# Mutating a minibinder against a nuclear transport factor 2 family protein

The target is a nuclear transport factor 2 family protein from Alphaproteobacteria.

Target sequence: MEYWNCGANGRSGARGGNMTDKEIATRLRRLEDREEIRVLVALYSKHVDDHDFSALATLWAPDARYSWKDSPDVTIGGEKVAALLKSRIEPTGPSFHVNHDHVIEFGDDPDHATGLVCAHAETSGPTGQNMAAIRYHDRYVRHGGQWKFAERALAFLYFTPVGDYHEIMRAEHRMRLPNGKTLLAHWPTFQS

Starting binder sequence: GEVTKDELMEISDKIVKLAKENPDNAEIKELAIYSFFFMELDREEAMEELKESYDRAMELRAQ

A model of the two together, with the target as the first chain:
């Protein structure tokens, strides 16, 4: 059983293997930050699927950005992002967004982080169901004591009617719309 | 090239409004759902698709 010396602020001198109170607090904050960021990402999916637009709106920083990955057409402003998402989601039927792995990275600024979320979604509309595979390219910021989205950029591997799923991974155009139009997928976008 | 994102968003918002005003009309709702995907086309193509979608939604509403 290892016993830490918790006495007197830990500033009275270094012992081999002991951390300072400041080092402990920093490491604990990083653990809490990771958990809070994971909850933020989970809440996005929950609020989207529940059509809880008022809760969804609370997740965005005031200057948040929302777009497709690398698109020059970016929605800027937390209120504008919230209004956009409500407009896109409100007419849809049941959906199921599932977040998988979440890579979180912290830089020098303790109030900022980045994330890469791998996700699948099942979505529905009046005429049928769709499947999507998505990478969310995220920036997070601590605002008012809470982690918020500073940016979320979507990169689709595919978005397809369920009926096309059996072939979608062999297709060059993996974004398929109900009016018959197709788009290139956003990834893989490997550049040599 | 002179088509702006704000102009595209304006038409998309009109389609969404029509869907909200006609909640029992599945076709108008479908036009609203997919209008946002059209915004990711080249801007002139997006404008063409959005205008066509809006005209169709207005026609459906009048029935």
């Amino acid at each position: 059983m290892e016993y830490w010396n918790c006495g007197a602020n830990g500033r009275s001198g270094a012992r081999g293997g002991n951390m300072t109170d400041k080092e402990i607090a920093t490491r604990l904050r990083r653990l809490e930050d990771r958990e809070e960021i994971r909850v933020l990402v989970a809440l996005y999916s929950k609020h989207v699927d529940d059509h809880d637009f008022s809760a969804l709106a609370t997740l965005w920083a005031p200057d948040a950005r929302y777009s497709w990955k690398d698109s020059p057409d970016v929605t800027i402003g937390g209120e504008k992002v919230a209004a956009l998402l409500k407009s896109r989601i409100e007419p849809t039927g049941p959906s199921f967004h599932v977040n998988h792995d979440h890579v979180i990275e912290f830089g020098d600024d303790p109030d900022h982080a980045t994330g890469l979320v791998c996700a699948h979604a099942e979505t529905s509309g009046p005429t049928g169901q769709n499947m999507a595979a998505i990478r969310y390219h995220d920036r997070y910021v601590r605002h008012g004591g809470q982690w918020k989205f500073a940016e979320r950029a979507l990169a689709f591997l595919y978005f397809t009617p369920v009926g096309d799923y059996h072939e979608i991974m062999r297709a060059e155009h993996r974004m398929r719309l109900p009016n018959g139009k197709t788009l290139l997928a956003h990834w893989p976008t490997f550049q040599s | 090239g002179e088509v702006t994102k704000d102009e595209l968003m304006e038409i998309s918002d009109k389609i969404v409004k029509l869907a909200k005003e006609n909640p029992d009309n599945a076709e108008i709702k479908e036009l609203a759902i997919y209008s946002f995907f059209f915004m990711e086309l080249d801007r002139e193509e997006a404008m063409e698709e959005l205008k066509e979608s809006y005209d169709r939604a207005m026609e459906l509403r009048a029935q």

Every verdict on binding here comes from evaluating the interface of a predicted structure, so neither structures nor outcomes are measured.

## Helix 2 and the start of helix 1

The first step mutates the binder's glutamate 40 to aspartate and leucine 41 to asparagine. Glu40, on helix 2, rests against target Trp68, while Leu41, in the following loop, grazes target Lys181 and Leu183. The pair underperforms in silico, and the starting design remains the baseline. No reliable pose emerges, but shorter, polar side chains may cover this largely nonpolar patch poorly.

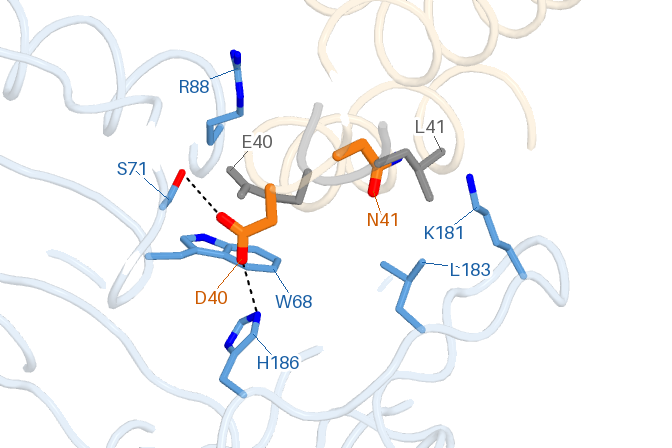
Glutamate 40 to aspartate and leucine 41 to asparagine, with old side chains gray, new ones orange and target residues, including Trp68, Lys181 and Leu183, blue. In every panel, a dashed line is a polar contact in that particular model; the text goes by what most predictions agree on, which may be fewer bonds.

Next comes tyrosine 34 to isoleucine on helix 2, where the tyrosine hydrogen-bonds to target Asn130 and leans on Pro178. Predicted binding is about the same, so the baseline stays. Ile34 loses the hydrogen bond but touches target Pro178 and Asn179, and binder Glu30 also reaches that proline. The bond seems dispensable, or is offset by the new packing.

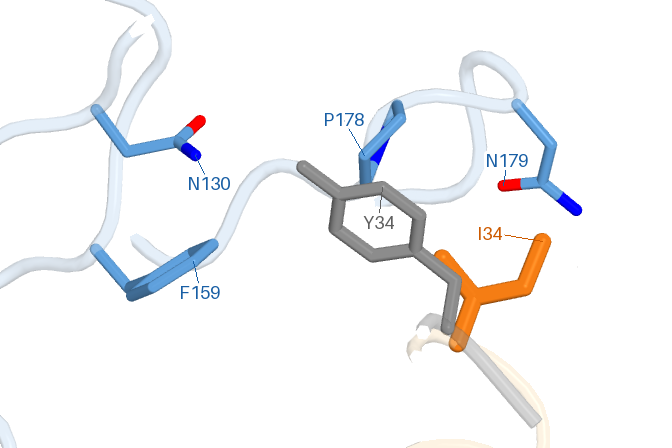
Tyrosine 34 to isoleucine, with target Asn130, Pro178 and Asn179.

On helix 1, lysine 5 to asparagine replaces a residue that contacts target Asp73 and hydrogen-bonds to Thr75 and the Val74 backbone. The mutation is computed to be neutral and is not kept. Asn5 retains only the Asp73 contact, suggesting that those hydrogen bonds add little, perhaps because water satisfies the same groups.

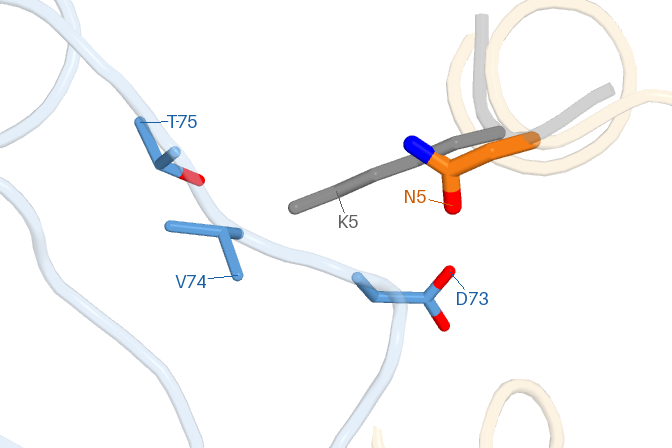
Lysine 5 to asparagine, with target Asp73, Val74 and Thr75.

## The ends of helix 2 and the turn into helix 3

Glutamate 40 to methionine changes the binder side chain lying against target Trp68. This design outperforms in silico and becomes the baseline. Met40 keeps that contact and also reaches target Met175, Leu183 and His186. Elsewhere, binder Ser12 gains a hydrogen bond and Asp13 a salt bridge to target Arg88, while binder Phe38 leaves target Asn179. A flexible, nonpolar side chain probably suits the Trp68 patch better than a carboxylate, which is costly to strip of water.

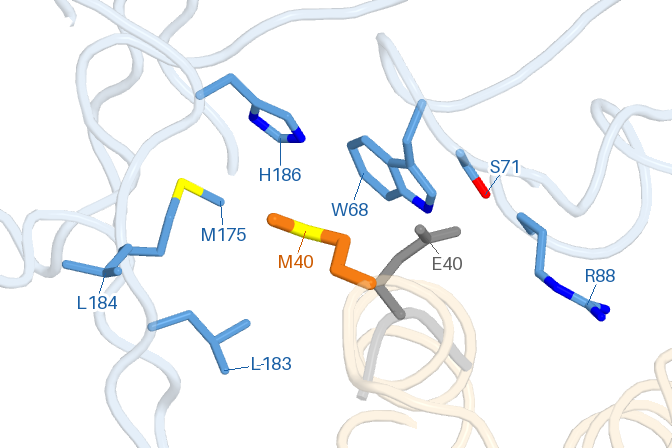
Glutamate 40 to methionine, with target Trp68, Met175, Leu183 and His186.

The next step pairs lysine 29 to isoleucine with glutamate 45 to arginine. Lys29, on helix 2, brushes target Pro91 and Pro126, and Glu45, on helix 3, forms a salt bridge with target Lys181. The result is expected to be a much weaker binder and is dropped. Its placement on the target is uncertain. Arg45 might repel target Lys181, although Ile29 could also be responsible.

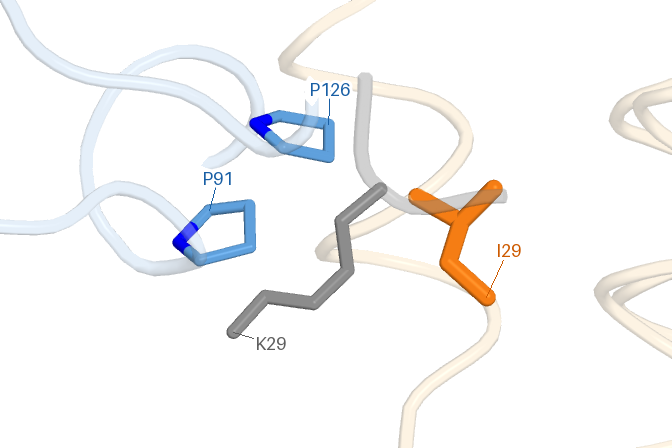
Lysine 29 to isoleucine, with target Pro91 and Pro126.

Alanine 26 to glycine removes a methyl group early in helix 2, where the binder meets target Pro126. The design performs about equally in silico, and Ala26 stays. Gly26 only skims the proline, while binder Phe36 gains contact with target Tyr66 and a backbone hydrogen bond to target Trp68. The methyl contact appears to be a modest one.

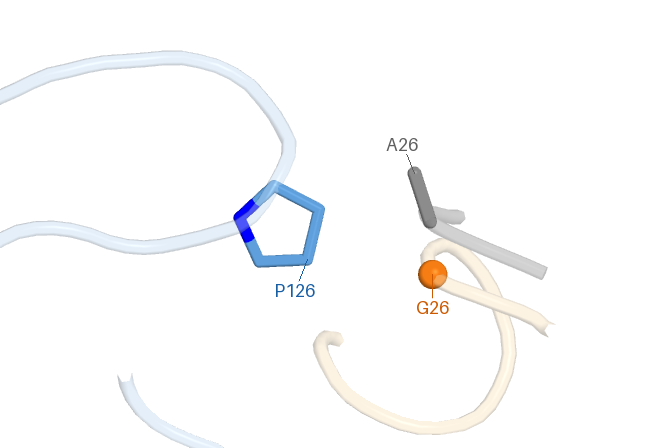
Alanine 26 to glycine, with target Pro126.

At the same contact with target Pro126, alanine 26 to phenylalanine introduces an aromatic ring. This is computed to be unfavorable, leaving the baseline unchanged. The prediction gives no dependable pose, but since glycine is tolerated, the ring may simply be too bulky.

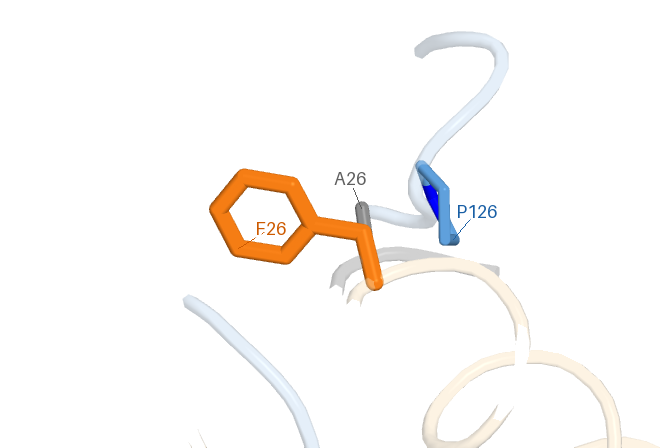
Alanine 26 to phenylalanine, with target Pro126.

Leucine 41 to histidine now comes with glutamate 45 to proline. In the baseline, Leu41 lies against target Lys181 and Leu183, and Glu45 pairs with that lysine's charge. The variant underperforms in silico and is set aside. His41 touches only Leu183, Pro45 makes no lasting contact, and binder Glu52 takes over the salt bridge. Reduced nonpolar packing could explain the loss, as could proline's constraint on the helix 3 backbone.

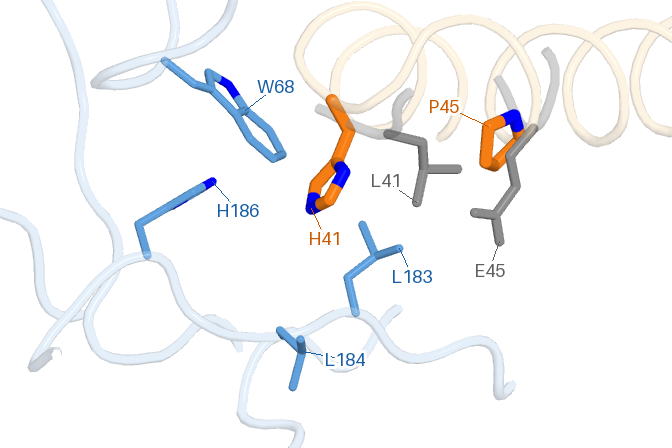
Leucine 41 to histidine and glutamate 45 to proline, with the old binder overlaid on the new pose and target Trp68, Leu183 and His186 drawn.

Glutamate 45 to aspartate shortens the binder's acidic partner for target Lys181. Expected binding hardly changes, so Glu45 is retained. Asp45 has no stable contact with the target. Binder Lys20 also loses its salt bridge to target Glu90, while binder Lys29 settles against target Pro91. Neither salt bridge seems essential, so the earlier results with arginine and proline probably reflect more than a broken ion pair.

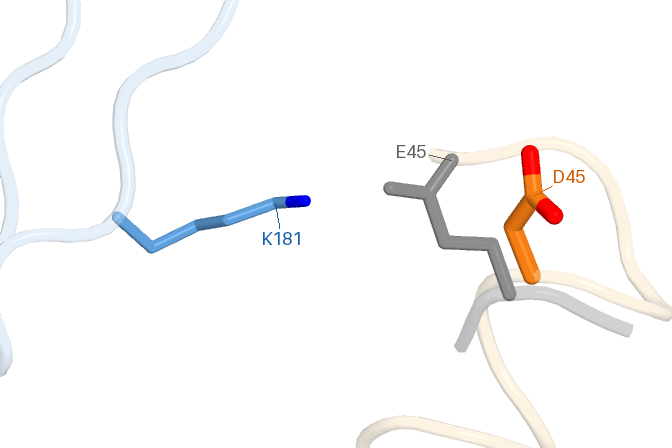
Glutamate 45 to aspartate, with target Lys181.

On helix 2, phenylalanine 37 to tyrosine is combined with methionine 39 to lysine. Phe37 nestles among target Trp68, Phe159, Met175 and Leu177, whereas Met39 only just reaches target Trp68 and Asp73. The combination is computed to be strongly unfavorable and is discarded. No trustworthy pose is available to explain why. Burying a hydroxyl in a hydrophobic pocket is a plausible cost, but the new charge at position 39 may contribute too.

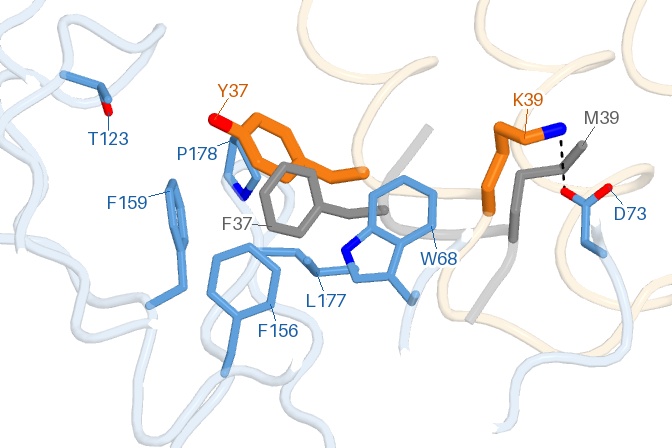
Phenylalanine 37 to tyrosine and methionine 39 to lysine, with target Trp68, Asp73, Phe159 and Leu177.

## Helices 1 and 2 along target Asp73, Arg88 and Pro126

Lysine 5 to phenylalanine is tried alongside serine 35 to threonine. In this baseline, Lys5 touches target Asp73, and Ser35, on helix 2, has no consistent target partner. The design outperforms by a wide margin in silico, and both mutations enter the baseline.

Phe5 lies across target Asp73 and Val74, and Thr35 hydrogen-bonds to target Arg88, which binder Val16 now touches too. Binder Phe36 gains contact with target Tyr66 and a backbone hydrogen bond to Trp68. Meanwhile, binder Met40 loses target Leu183, and binder Glu45 loses its salt bridge. The ring may cover the target loop better, and threonine may help hold the arginine in place, but their contributions cannot be separated.

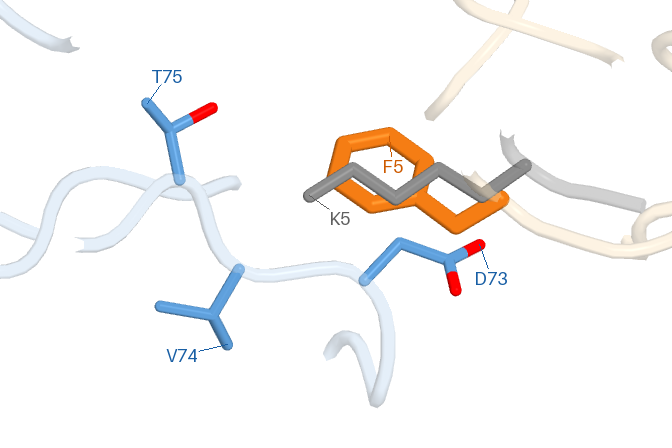
Lysine 5 to phenylalanine, with target Asp73, Val74 and Thr75.

The following step takes phenylalanine 5 to leucine and glutamate 30 to isoleucine. Phe5 covers target Asp73 and Val74. Glu30, on helix 2, sits against target Pro126 and Thr127, hydrogen-bonding to the threonine's side chain and backbone. A far weaker binder is expected, and the baseline holds. Leu5 reaches only Asp73 and Ile30 only Pro126. Binder Val16, Ala26 and Phe36 also lose contacts, although Phe38 and Glu45 regain some. Losing the hydrogen bonds may loosen helix 2, with the smaller residue at position 5 possibly adding to the cost.

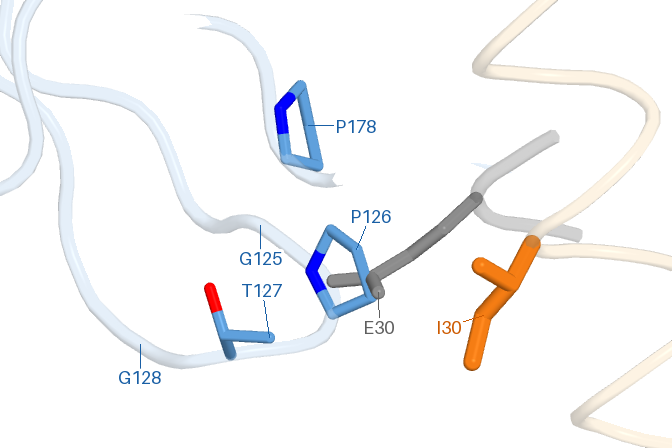
Glutamate 30 to isoleucine, with target Pro126, Thr127 and Pro178.

Phenylalanine 5 to glutamate, together with serine 12 to alanine, alters both the ring on target Asp73 and Val74 and the helix 1 hydroxyl bonded to target Arg88. In silico, the pair underperforms badly and is not carried forward. Glu5 places a negative charge near Asp73, and Ala12 scarcely reaches Arg88. Charge repulsion and the missing hydrogen bond are both likely costs, which renewed contacts from binder Met40, Leu41 and Glu45 do not repay.

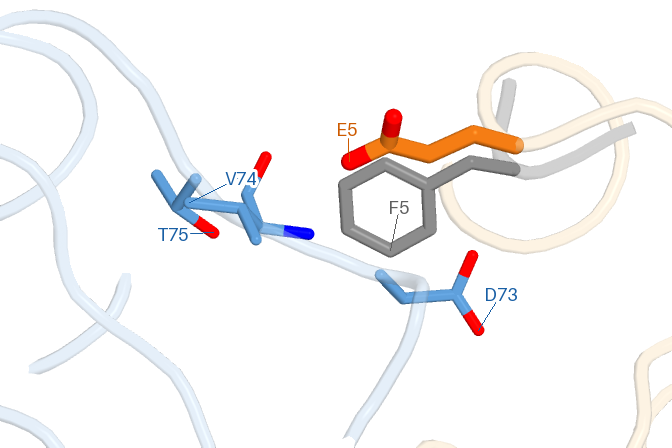
Phenylalanine 5 to glutamate, with target Asp73, Val74 and Thr75.

Serine 12 to aspartate is then paired with phenylalanine 36 to methionine. Ser12 hydrogen-bonds to target Arg88, and Phe36 presses against target Tyr66 and Trp68. The computed effect is roughly neutral, so neither is adopted. Asp12 forms a salt bridge with Arg88, while binder Asp13 loses its own and Val16 loses contact with that arginine. Met36 keeps the backbone hydrogen bond to Trp68 but rests on target Leu84 and Arg88. This looks like an exchange of comparable interactions.

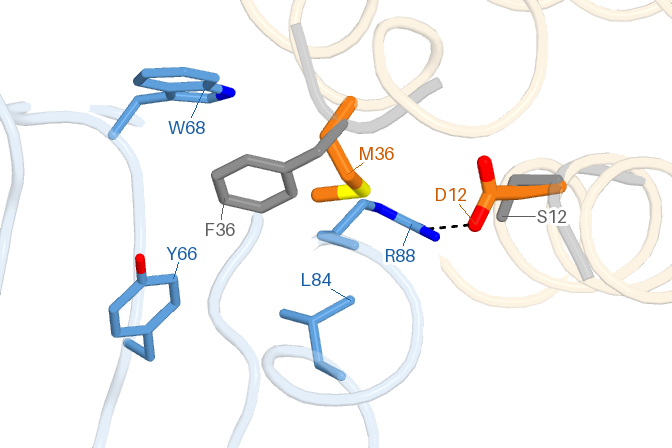
Phenylalanine 36 to methionine and serine 12 to aspartate, with target Tyr66, Trp68, Leu84 and Arg88.

Another step combines leucine 8 to phenylalanine with isoleucine 33 to valine. Leu8, on helix 1, lightly touches target Asp73, and Ile33, on helix 2, lies on target Pro91 and Thr92. This is computed to be highly unfavorable, and the baseline stands. Phe8 finds no steady partner, while Val33 keeps the same neighbors. Binder Phe5 loses target Val74, binder Glu30 its bond to the target Thr127 backbone, and binder Arg43 its packing on target Asp73, though binder Met40 regains target Leu183. These scattered changes suggest a shift in how the helices sit, but do not clearly explain so large a drop.

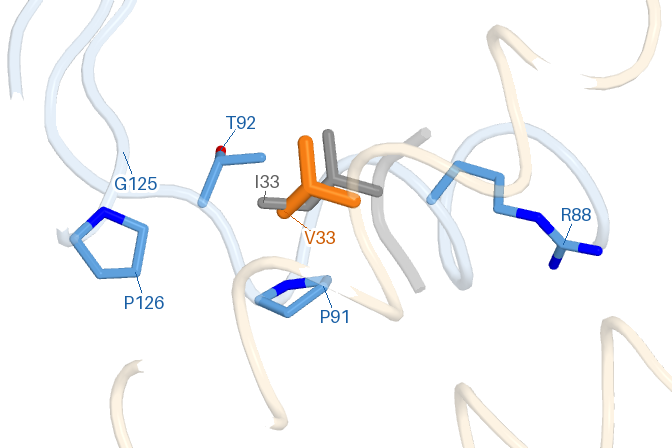
Isoleucine 33 to valine, with target Arg88, Pro91 and Thr92.

Alanine 26 to phenylalanine returns on the current baseline, where Ala26 still touches target Pro126. The variant is expected to be a weaker binder and is not kept. This time the ring is modelled against the proline, so a missing contact is not the explanation. As before, extra bulk may keep helix 2 from seating well.

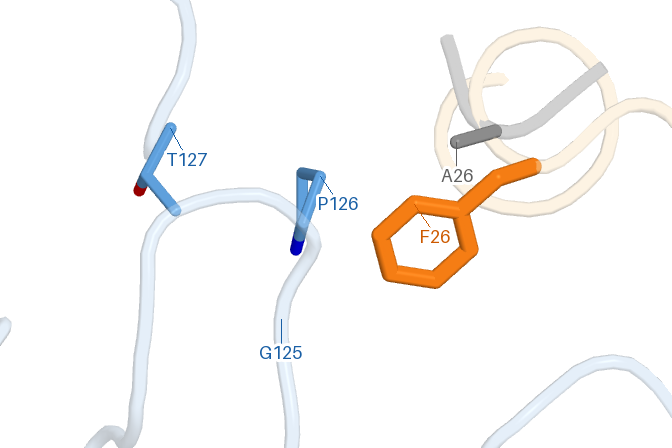
Alanine 26 to phenylalanine, with target Gly125, Pro126 and Thr127.

## The whole interface

The best design carries glutamate 40 to methionine, lysine 5 to phenylalanine and serine 35 to threonine. It far outperforms the starting design in silico, and its interface is predicted with confidence.

Best sequence: GEVTFDELMEISDKIVKLAKENPDNAEIKELAIYTFFFMMLDREEAMEELKESYDRAMELRAQ

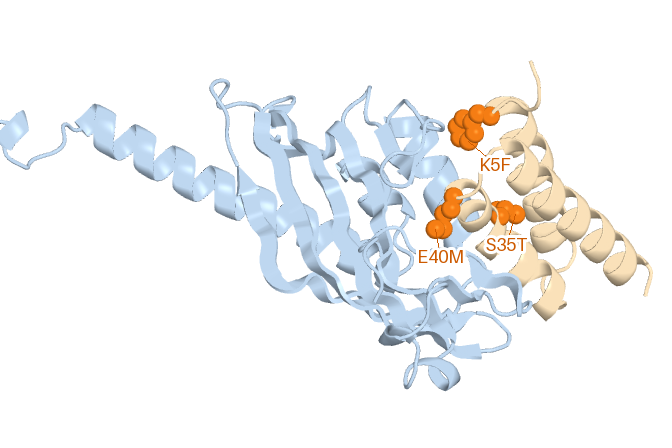
The whole complex, with the target pale blue, the binder pale orange and the mutated side chains Phe5, Thr35 and Met40 as orange spheres.

The predictions favor a hydrophobic face on binder helix 2, with Phe36, Phe37 and Met40 gathered around target Trp68 and Phe37 extending to target Phe156, Phe159, Met175 and Leu177. Methionine at position 40 is the only gain traced to a single mutation. Nearby, binder Ile33 covers target Pro91 and Thr92, and binder Leu41 meets target Leu183.

Around this core, the favored design offers polar partners to target Arg88 through Ser12, Asp13 and Thr35, and to target Thr127 through Glu30. It places an aromatic ring at position 5 over target Asp73 and Val74, and a small residue at position 26 beside target Pro126. The binder's Tyr34 hydrogen bond and Glu45 salt bridge appear optional.

The predictions argue most directly against a bulky ring at binder position 26. With less certainty, because these mutations come in pairs, they also disfavor added polarity at positions 37 and 41, like charges facing target Asp73 or Lys181, removal of the hydrogen-bonding groups at positions 12 and 30, and a larger residue at position 8 combined with a smaller one at 33.